# Editing a minibinder against a peptidase M15A domain

This site asks a binder to satisfy two kinds of chemistry at once. Charged side chains and exposed backbone need polar partners when they lose contact with water, while the valines and isoleucines among them suit nonpolar neighbours. The target was a peptidase M15A C-terminal domain-containing protein from Oxalobacteraceae.

Target sequence: MNLTKNFTLQELTASNWAARHGVDNTPPAVVLPELQRTAELLQRIRNYLTACAGIDTPLTDISGFRSIPVNRGIGSSDGSDHVRGCAADFKALRMTPYQVCQALLPKLDEFGIGQIINELTWVHVSTKMVAKPINRIITIDRHGTRAGILQVRP

Starting minibinder, 92 residues: QQQQRRRRLLGGGLGEDELDELVLKELYKELTPAERKEVEAVQKAKKAVEGSNDQVEQFRVYREMDRLWDKYPKKANVAEEKAAKKAAKKSQ

The predicted pose of the binder on its target:
Amino acid sequence: MNLTKNFTLQELTASNWAARHGVDNTPPAVVLPELQRTAELLQRIRNYLTACAGIDTPLTDISGFRSIPVNRGIGSSDGSDHVRGCAADFKALRMTPYQVCQALLPKLDEFGIGQIINELTWVHVSTKMVAKPINRIITIDRHGTRAGILQVRP
Amino acid sequence: QQQQRRRRLLGGGLGEDELDELVLKELYKELTPAERKEVEAVQKAKKAVEGSNDQVEQFRVYREMDRLWDKYPKKANVAEEKAAKKAAKKSQ
């Protein structure tokens, strides 16, 4: 099912962990409107990065919706926005997570990004809006959490 | 294996939930006693669904948490700023 031009429901609900463990990752109906919004966000991001780069820039390694058993299975807390269908982790072809996050900083409000994280080797975005004018802008690496979009420490 | 375990432990959900807890703590300090009863009710409902496998009920309760930000926007902004500063210090 195509949610947008480049993003499908199957892609936003795909989980290697769920497949390996025989666990269901089907979103309940109440989550579907949030997944539609998340797909629309990813589409805006993909179009924008393509425009900035001047070359087709697909998003890869997408992790969207997580059911409760999948989310617990990968070691994430019940508070994860992935459980509510409001978040996606992704990479962008030929760009580092740092470069993607930096490119998105002037677009957070326009795109509806409430939280952006430079997180290890991927970007995490969430459509859950925090009170304006404050968006959550953080970096997470193996040494902890820091405010801002910073280079991850080895 | 070890890399996958580190990824799960450092996932956005872990950091997100801890930051949300800090924000609620700071918001609580900004509220009047009457307003605090609403935050307490949401915190109680959140604890009641933690560990539950009921995805629909968890969705409903976490959406109620998000609505607190909409009800007290100026106080929520103060709480977000204070929580972000505390989270940054914890990472030092």
């Amino acid at each position: 099912m195509n949610l947008t031009k480049n993003f499908t429901l199957q892609e936003l609900t795909a989980s290697n962990w769920a497949a390996r463990h025989g666990v269901d990752n089907t979103p309940p109906a109440v989550v579907l409107p949030e997944l539609q919004r998340t797909a629309e966000l990813l589409q805006r991001i993909r179009n924008y990065l393509t425009a900035c780069a001047g070359i087709d820039t697909p998003l890869t390694d997408i992790s969207g919706f997580r059911s409760i058993p999948v989310n617990r299975g990968i070691g994430s807390s019940d508070g994860s926005d992935h459980v509510r269908g409001c978040a996606a982790d992704f990479k962008a072809l030929r760009m580092t997570p740092y470069q993607v996050c930096q490119a998105l900083l002037p677009k957070l409000d326009e795109f509806g990004i409430g939280q952006i994280i430079n997180e290890l080797t991927w970007v995490h975005v969430s459509t859950k809006m925090v009170a304006k004018p404050i968006n959550r802008i953080i970096t997470i690496d193996r040494h902890g959490t820091r405010a801002g979009i910073l280079q991850v420490r080895p | 294996q070890q890399q996958q375990r580190r990824r799960r432990l450092l996932g956005g959900g872990l950091g997100e939930d801890e930051l949300d807890e800090l924000v609620l703590k700071e918001l609580y300090k900004e509220l009047t006693p009457a307003e605090r009863k609403e935050v307490e009710a949401v915190q109680k409902a959140k604890k009641a669904v933690e560990g539950s496998n009921d995805q629909v009920e968890q969705f409903r309760v976490y959406r109620e948490m998000d609505r607190l930000w909409d009800k007290y926007p100026k106080k929520a902004n103060v709480a977000e700023e204070k929580a972000a500063k505390k989270a940054a210090k914890k990472s030092q």

All structures and effects on binding were computed, not measured. Each mutant was made from the baseline, the best binder at that point.

## Arginine 8 to glutamine, tyrosine 62 to aspartate, serine 91 to glutamate

Predicted binding was greatly reduced, and the edits were discarded. Binder Tyr62 had rested against target Gly79 and Arg84, whereas Arg8 and Ser91 had only grazed the target. Losing the aromatic ring was a plausible cause, but the edits came together and the mutant could not be placed reliably.

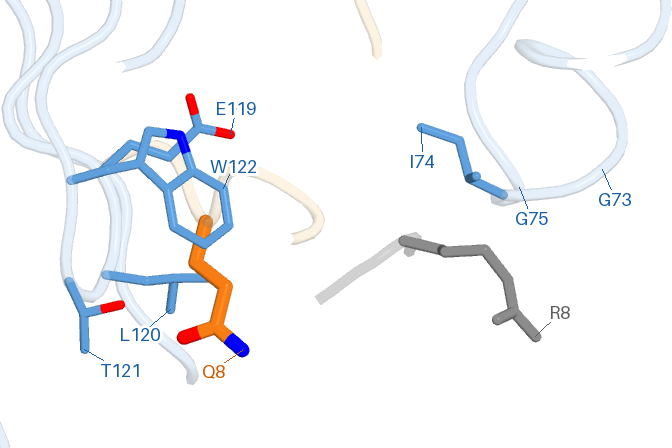
Arginine 8 to glutamine, overlaid on the earlier pose near target Gly75, Glu119 and Trp122, with the old side chain gray, the new one orange and the target blue. The close-ups each come from a single predicted structure, whose polar contacts are dashed; the text goes by what most predictions agree on, which may be fewer bonds.

## Glycine 11 to asparagine

Predicted binding was essentially unchanged, so the baseline stood. Binder Gly11 had lacked a regular partner; in a shifted pose, asparagine hydrogen-bonded to the backbone of target Asp141 and leaned on Arg142. Binder Arg8 also approached target Arg66, and their repulsion may have offset any benefit.

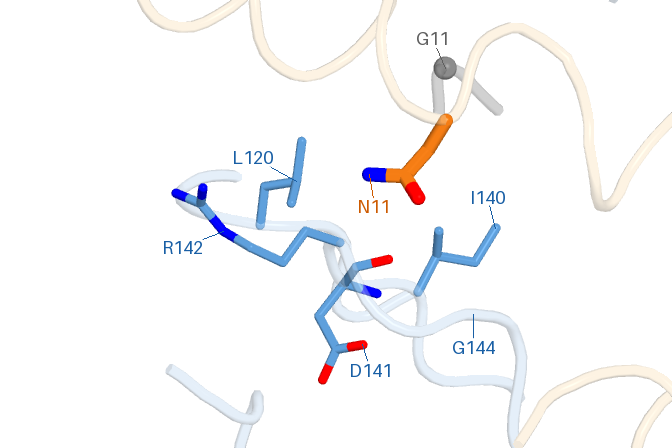
Glycine 11 to asparagine beside target Asp141 and Arg142.

## Leucine 14 to methionine

By the model, this mutant was about as likely to bind as the baseline, and it was not kept. Binder residue 14, previously unengaged, formed a backbone hydrogen bond to target Thr145, and binder Glu16 met target Ile117. These additions apparently counted for little.

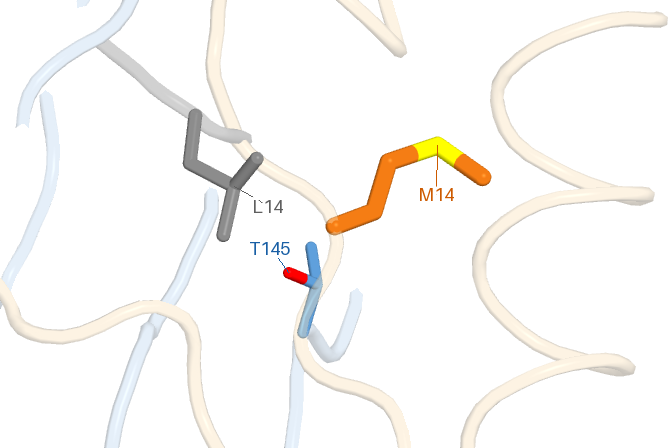
Leucine 14 to methionine beside target Thr145.

## Arginine 7 to lysine

The edit was predicted to be neutral and was dropped. It preserved the positive charge in a binder loop, replacing an arginine that had no lasting contact with a lysine that merely brushed target Gly75.

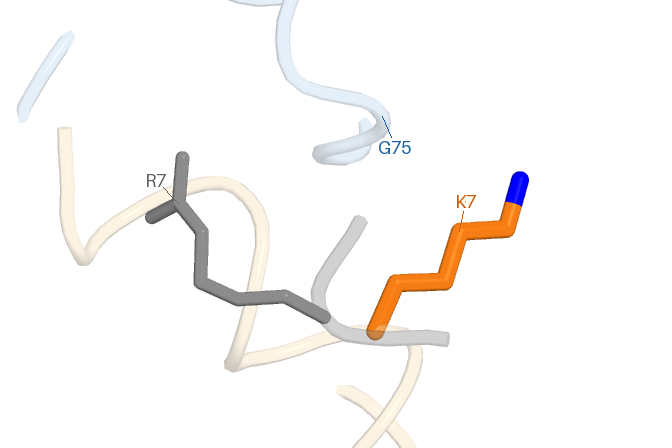
Arginine 7 to lysine near target Gly75.

## Glycine 12 to leucine, glycine 13 to leucine, aspartate 20 to tryptophan

A large predicted loss ruled this mutant out. The binder's two loop glycines had held no stable contacts, but Asp20, in helix 1, had formed salt bridges with target Lys128 and Arg136. Removing that charge or restricting the loop could have been responsible; no dependable pose emerged to distinguish them.

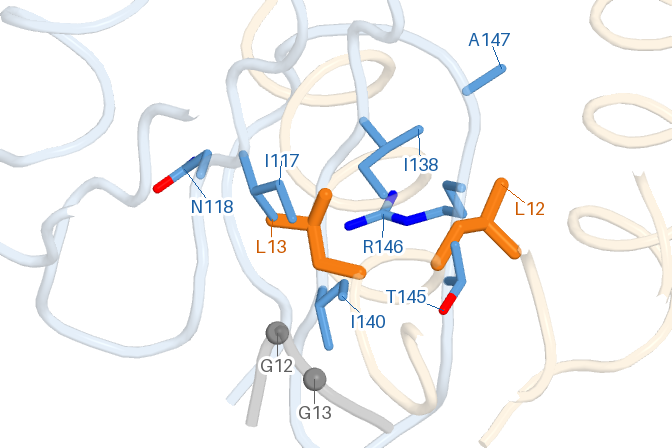
Glycines 12 and 13 to leucine, overlaid on the earlier pose near target Ile117, Ile138 and Ile140.

## Tryptophan 69 to phenylalanine

Predicted binding stayed about level, and tryptophan was retained. The smaller ring in binder helix 3 lost contact with target Val130 and the pose shifted, suggesting that this packing was dispensable.

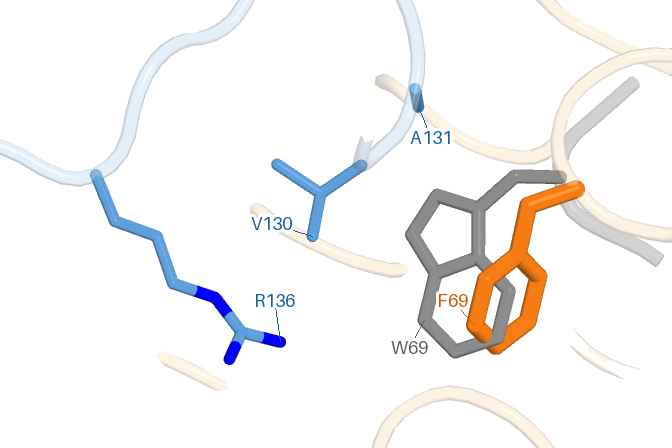
Tryptophan 69 to phenylalanine near target Val130, Ala131 and Arg136.

## Glutamate 16 to tyrosine, glutamate 81 to isoleucine, alanine 88 to isoleucine

These edits were expected to hurt binding and were rejected. In helix 1, binder Glu16 had hydrogen-bonded to target Gln115 and His124; tyrosine only skimmed Gln115 and Val130. In helix 4, binder residue 81 lost its packing against target Ile134, while Ile88 scarcely reached target Lys132. The shifted pose seemed to trade firm contacts for marginal ones at these positions.

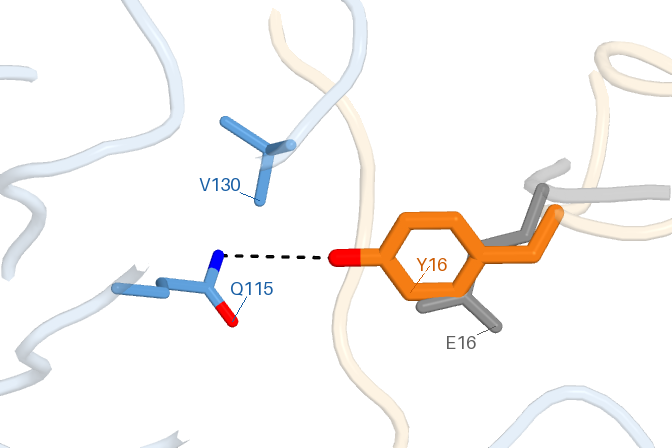
Glutamate 16 to tyrosine near target Gln115 and Val130.

## Glycine 12 to alanine, glutamine 55 to phenylalanine, alanine 88 to glycine

The model made this mutant less likely to bind, leaving the baseline in place. Binder Gln55, in helix 3, had combined packing with hydrogen bonds to the backbone of target Ile68 and Val83. Phenylalanine found nonpolar neighbours, including target Pro28, Val30 and Val31, but its ring could not replace those bonds. That may explain the loss, although the pose moved and the other edits, both making only faint contacts, could have contributed.

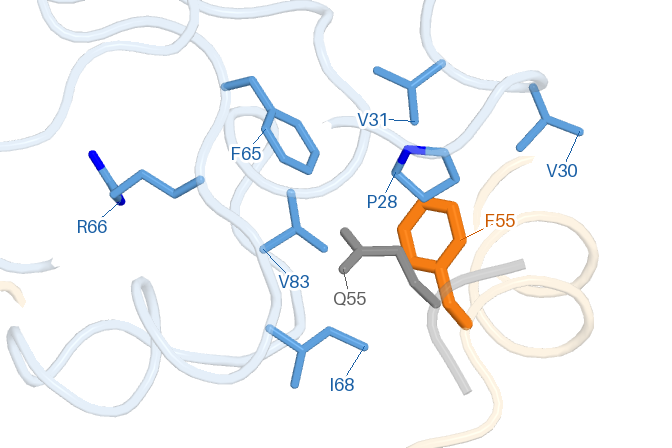
Glutamine 55 to phenylalanine among target Pro28, Val30, Val31, Ile68 and Val83.

## Glutamate 16 to histidine, glutamine 58 to tryptophan, tyrosine 62 to aspartate

Predicted binding was reduced, and the mutant was set aside. Binder His16 hydrogen-bonded to target Gly79 and Asp81 instead of Gln115 and His124, and binder Asp62 gained salt bridges with target Arg84 and Lys128. However, binder Trp58 lacked glutamine's hydrogen bond to target Asp78, and binder Asp20 lost its bridge to target Arg136 in the altered pose. The new polar pairs apparently failed to repay losses across the interface.

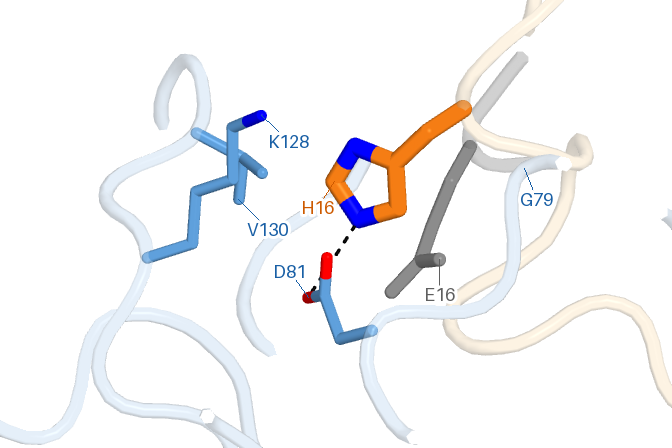
Glutamate 16 to histidine near target Gly79, Asp81 and Lys128.

## Leucine 9 to methionine

There was no appreciable predicted change, so leucine stayed. This binder loop position went from no persistent contact to a glancing one with target Gly144, probably too little to matter.

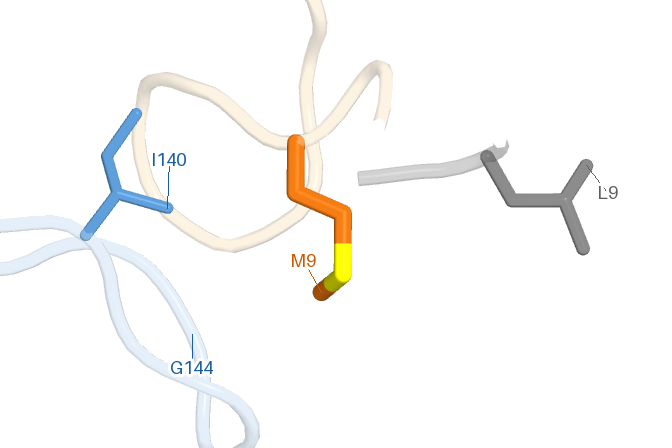
Leucine 9 to methionine near target Ile140 and Gly144.

## Glutamate 50 to aspartate

Predicted binding improved, and this mutant became the baseline. The contacts did not explain why. Binder Glu50, in a loop, had no consistent partner, and the shorter aspartate sat near target Asp78, a normally repulsive pairing.

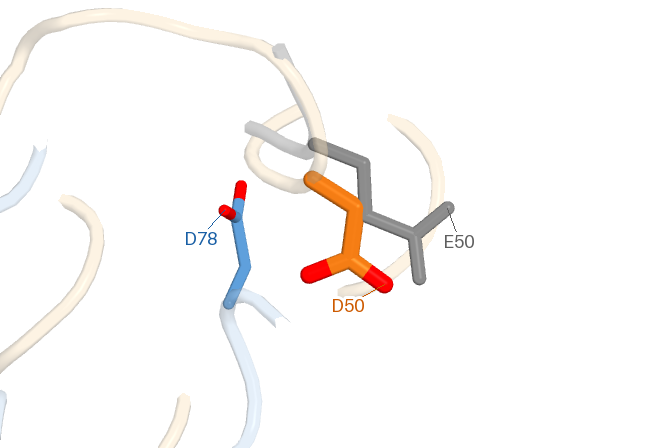
Glutamate 50 to aspartate near target Asp78.

## Leucine 14 to methionine, glutamate 16 to leucine, alanine 88 to threonine

Together these gave a predicted gain and were carried forward. Binder residue 16 exchanged its hydrogen bonds to target Gln115 and His124 for packing against Ile117 and Ile140, natural partners for leucine. Binder Thr88 engaged the target where alanine had not, lying against Arg146 and hydrogen-bonding to the backbone of Ala147.

As the pose shifted, binder Met14 added a backbone-to-backbone hydrogen bond with target Thr145, and binder Leu10 made another with target Arg142. Methionine alone had been neutral on the earlier baseline, so the other edits, or the combination, probably mattered more.

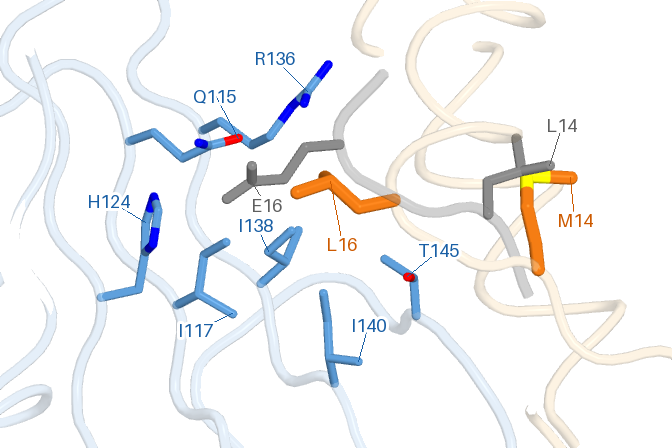
Glutamate 16 to leucine and leucine 14 to methionine near target Ile117, Ile140 and Thr145.

## Glycine 15 to glutamine, leucine 19 to isoleucine, glutamate 81 to alanine

The outcome was a predicted loss, and none of the edits was kept. Packing weakened between binder residue 19 and target Arg136, and between binder residue 81 and target Ile134. Binder Gln15 lost glycine's light touch on target Thr145, and the backbone pairings of binder Leu10 and Met14 disappeared. Glycine may have permitted the loop shape they needed, though it was not tested alone.

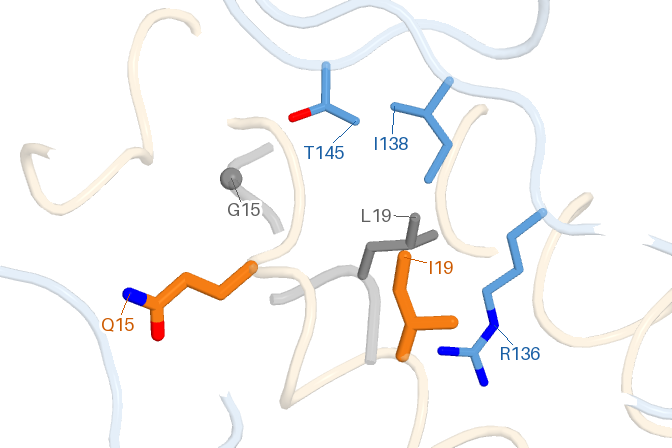
Leucine 19 to isoleucine and glycine 15 to glutamine near target Arg136, Ile138 and Thr145.

## Alanine 87 to asparagine

This edit reduced predicted binding and was discarded. Binder Ala87, in helix 4, had nestled against target Thr145, which asparagine hardly contacted. Binder Thr88 also lost its packing with target Arg146, and binder Leu9 and Leu10 lost interactions with target Arg142. The larger, polar side chain probably fitted poorly and disturbed the surrounding interface.

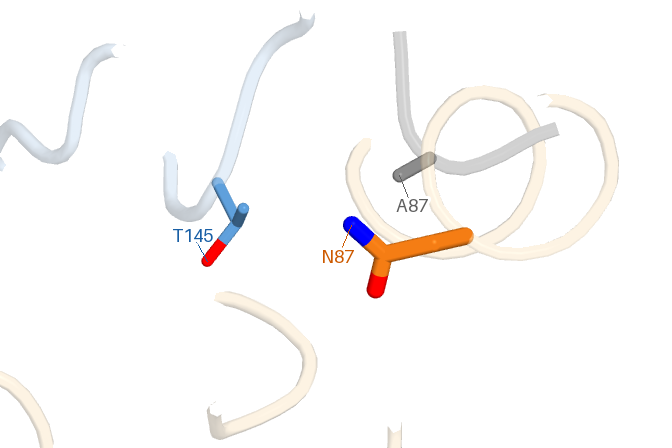
Alanine 87 to asparagine beside target Thr145.

## Aspartate 70 to glutamine, asparagine 77 to glutamine, serine 91 to alanine

By the model, this mutant was more likely to bind, and it replaced the baseline. Binder residue 70 had no regular contact before or after. In helix 4, Gln77 and Ala91 preserved packing against target Ile134 and Arg146, respectively, but gave up hydrogen bonds to the target backbone. These contacts offered no clear reason for the gain.

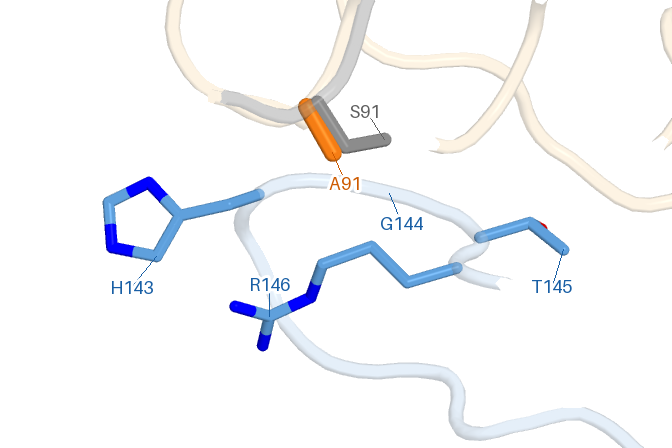
Serine 91 to alanine near target His143, Gly144, Thr145 and Arg146.

## The final design

That mutant was the best overall, with a confidently modelled interface and greatly improved predicted binding over the start. It carried the new residues Met14, Leu16, Asp50, Gln70, Gln77, Thr88 and Ala91.

Final sequence: QQQQRRRRLLGGGMGLDELDELVLKELYKELTPAERKEVEAVQKAKKAVDGSNDQVEQFRVYREMDRLWQKYPKKAQVAEEKAAKKATKKAQ

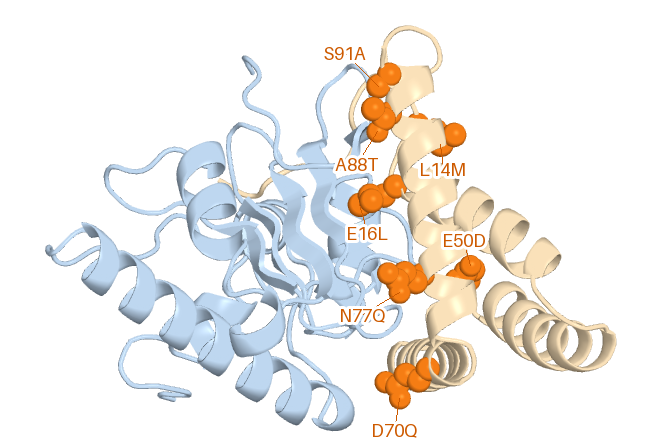
The final complex, with the target pale blue, the binder pale orange and side chains that differ from the start as orange spheres.

## What this target wants from a binder

The predictions favored a helix 3 that mixed hydrogen bonding with aromatic packing: Gln55 for the backbone of target Ile68 and Val83, Gln58 for target Asp78, and Phe59 and Tyr62 against target Arg84. Acidic binder residues 20, 66 and 80 complemented target Lys128 and Arg136. Support for these choices came from retained contacts and grouped edits rather than individual tests.

Elsewhere, the favored design placed aliphatic Leu16 against target Ile117 and Ile140, paired its loop backbone with target Arg142 and Thr145, and set small Ala87 and hydroxyl-bearing Thr88 along the target strand from Thr145 to Ala147. Aspartate was preferred to glutamate at binder position 50, for unclear reasons.

The predictions argued against asparagine at binder position 87. They also disfavored combinations that put aromatic rings at 16, 20, 55 or 58, introduced aspartate at 62, or replaced the loop glycines at 12, 13 or 15.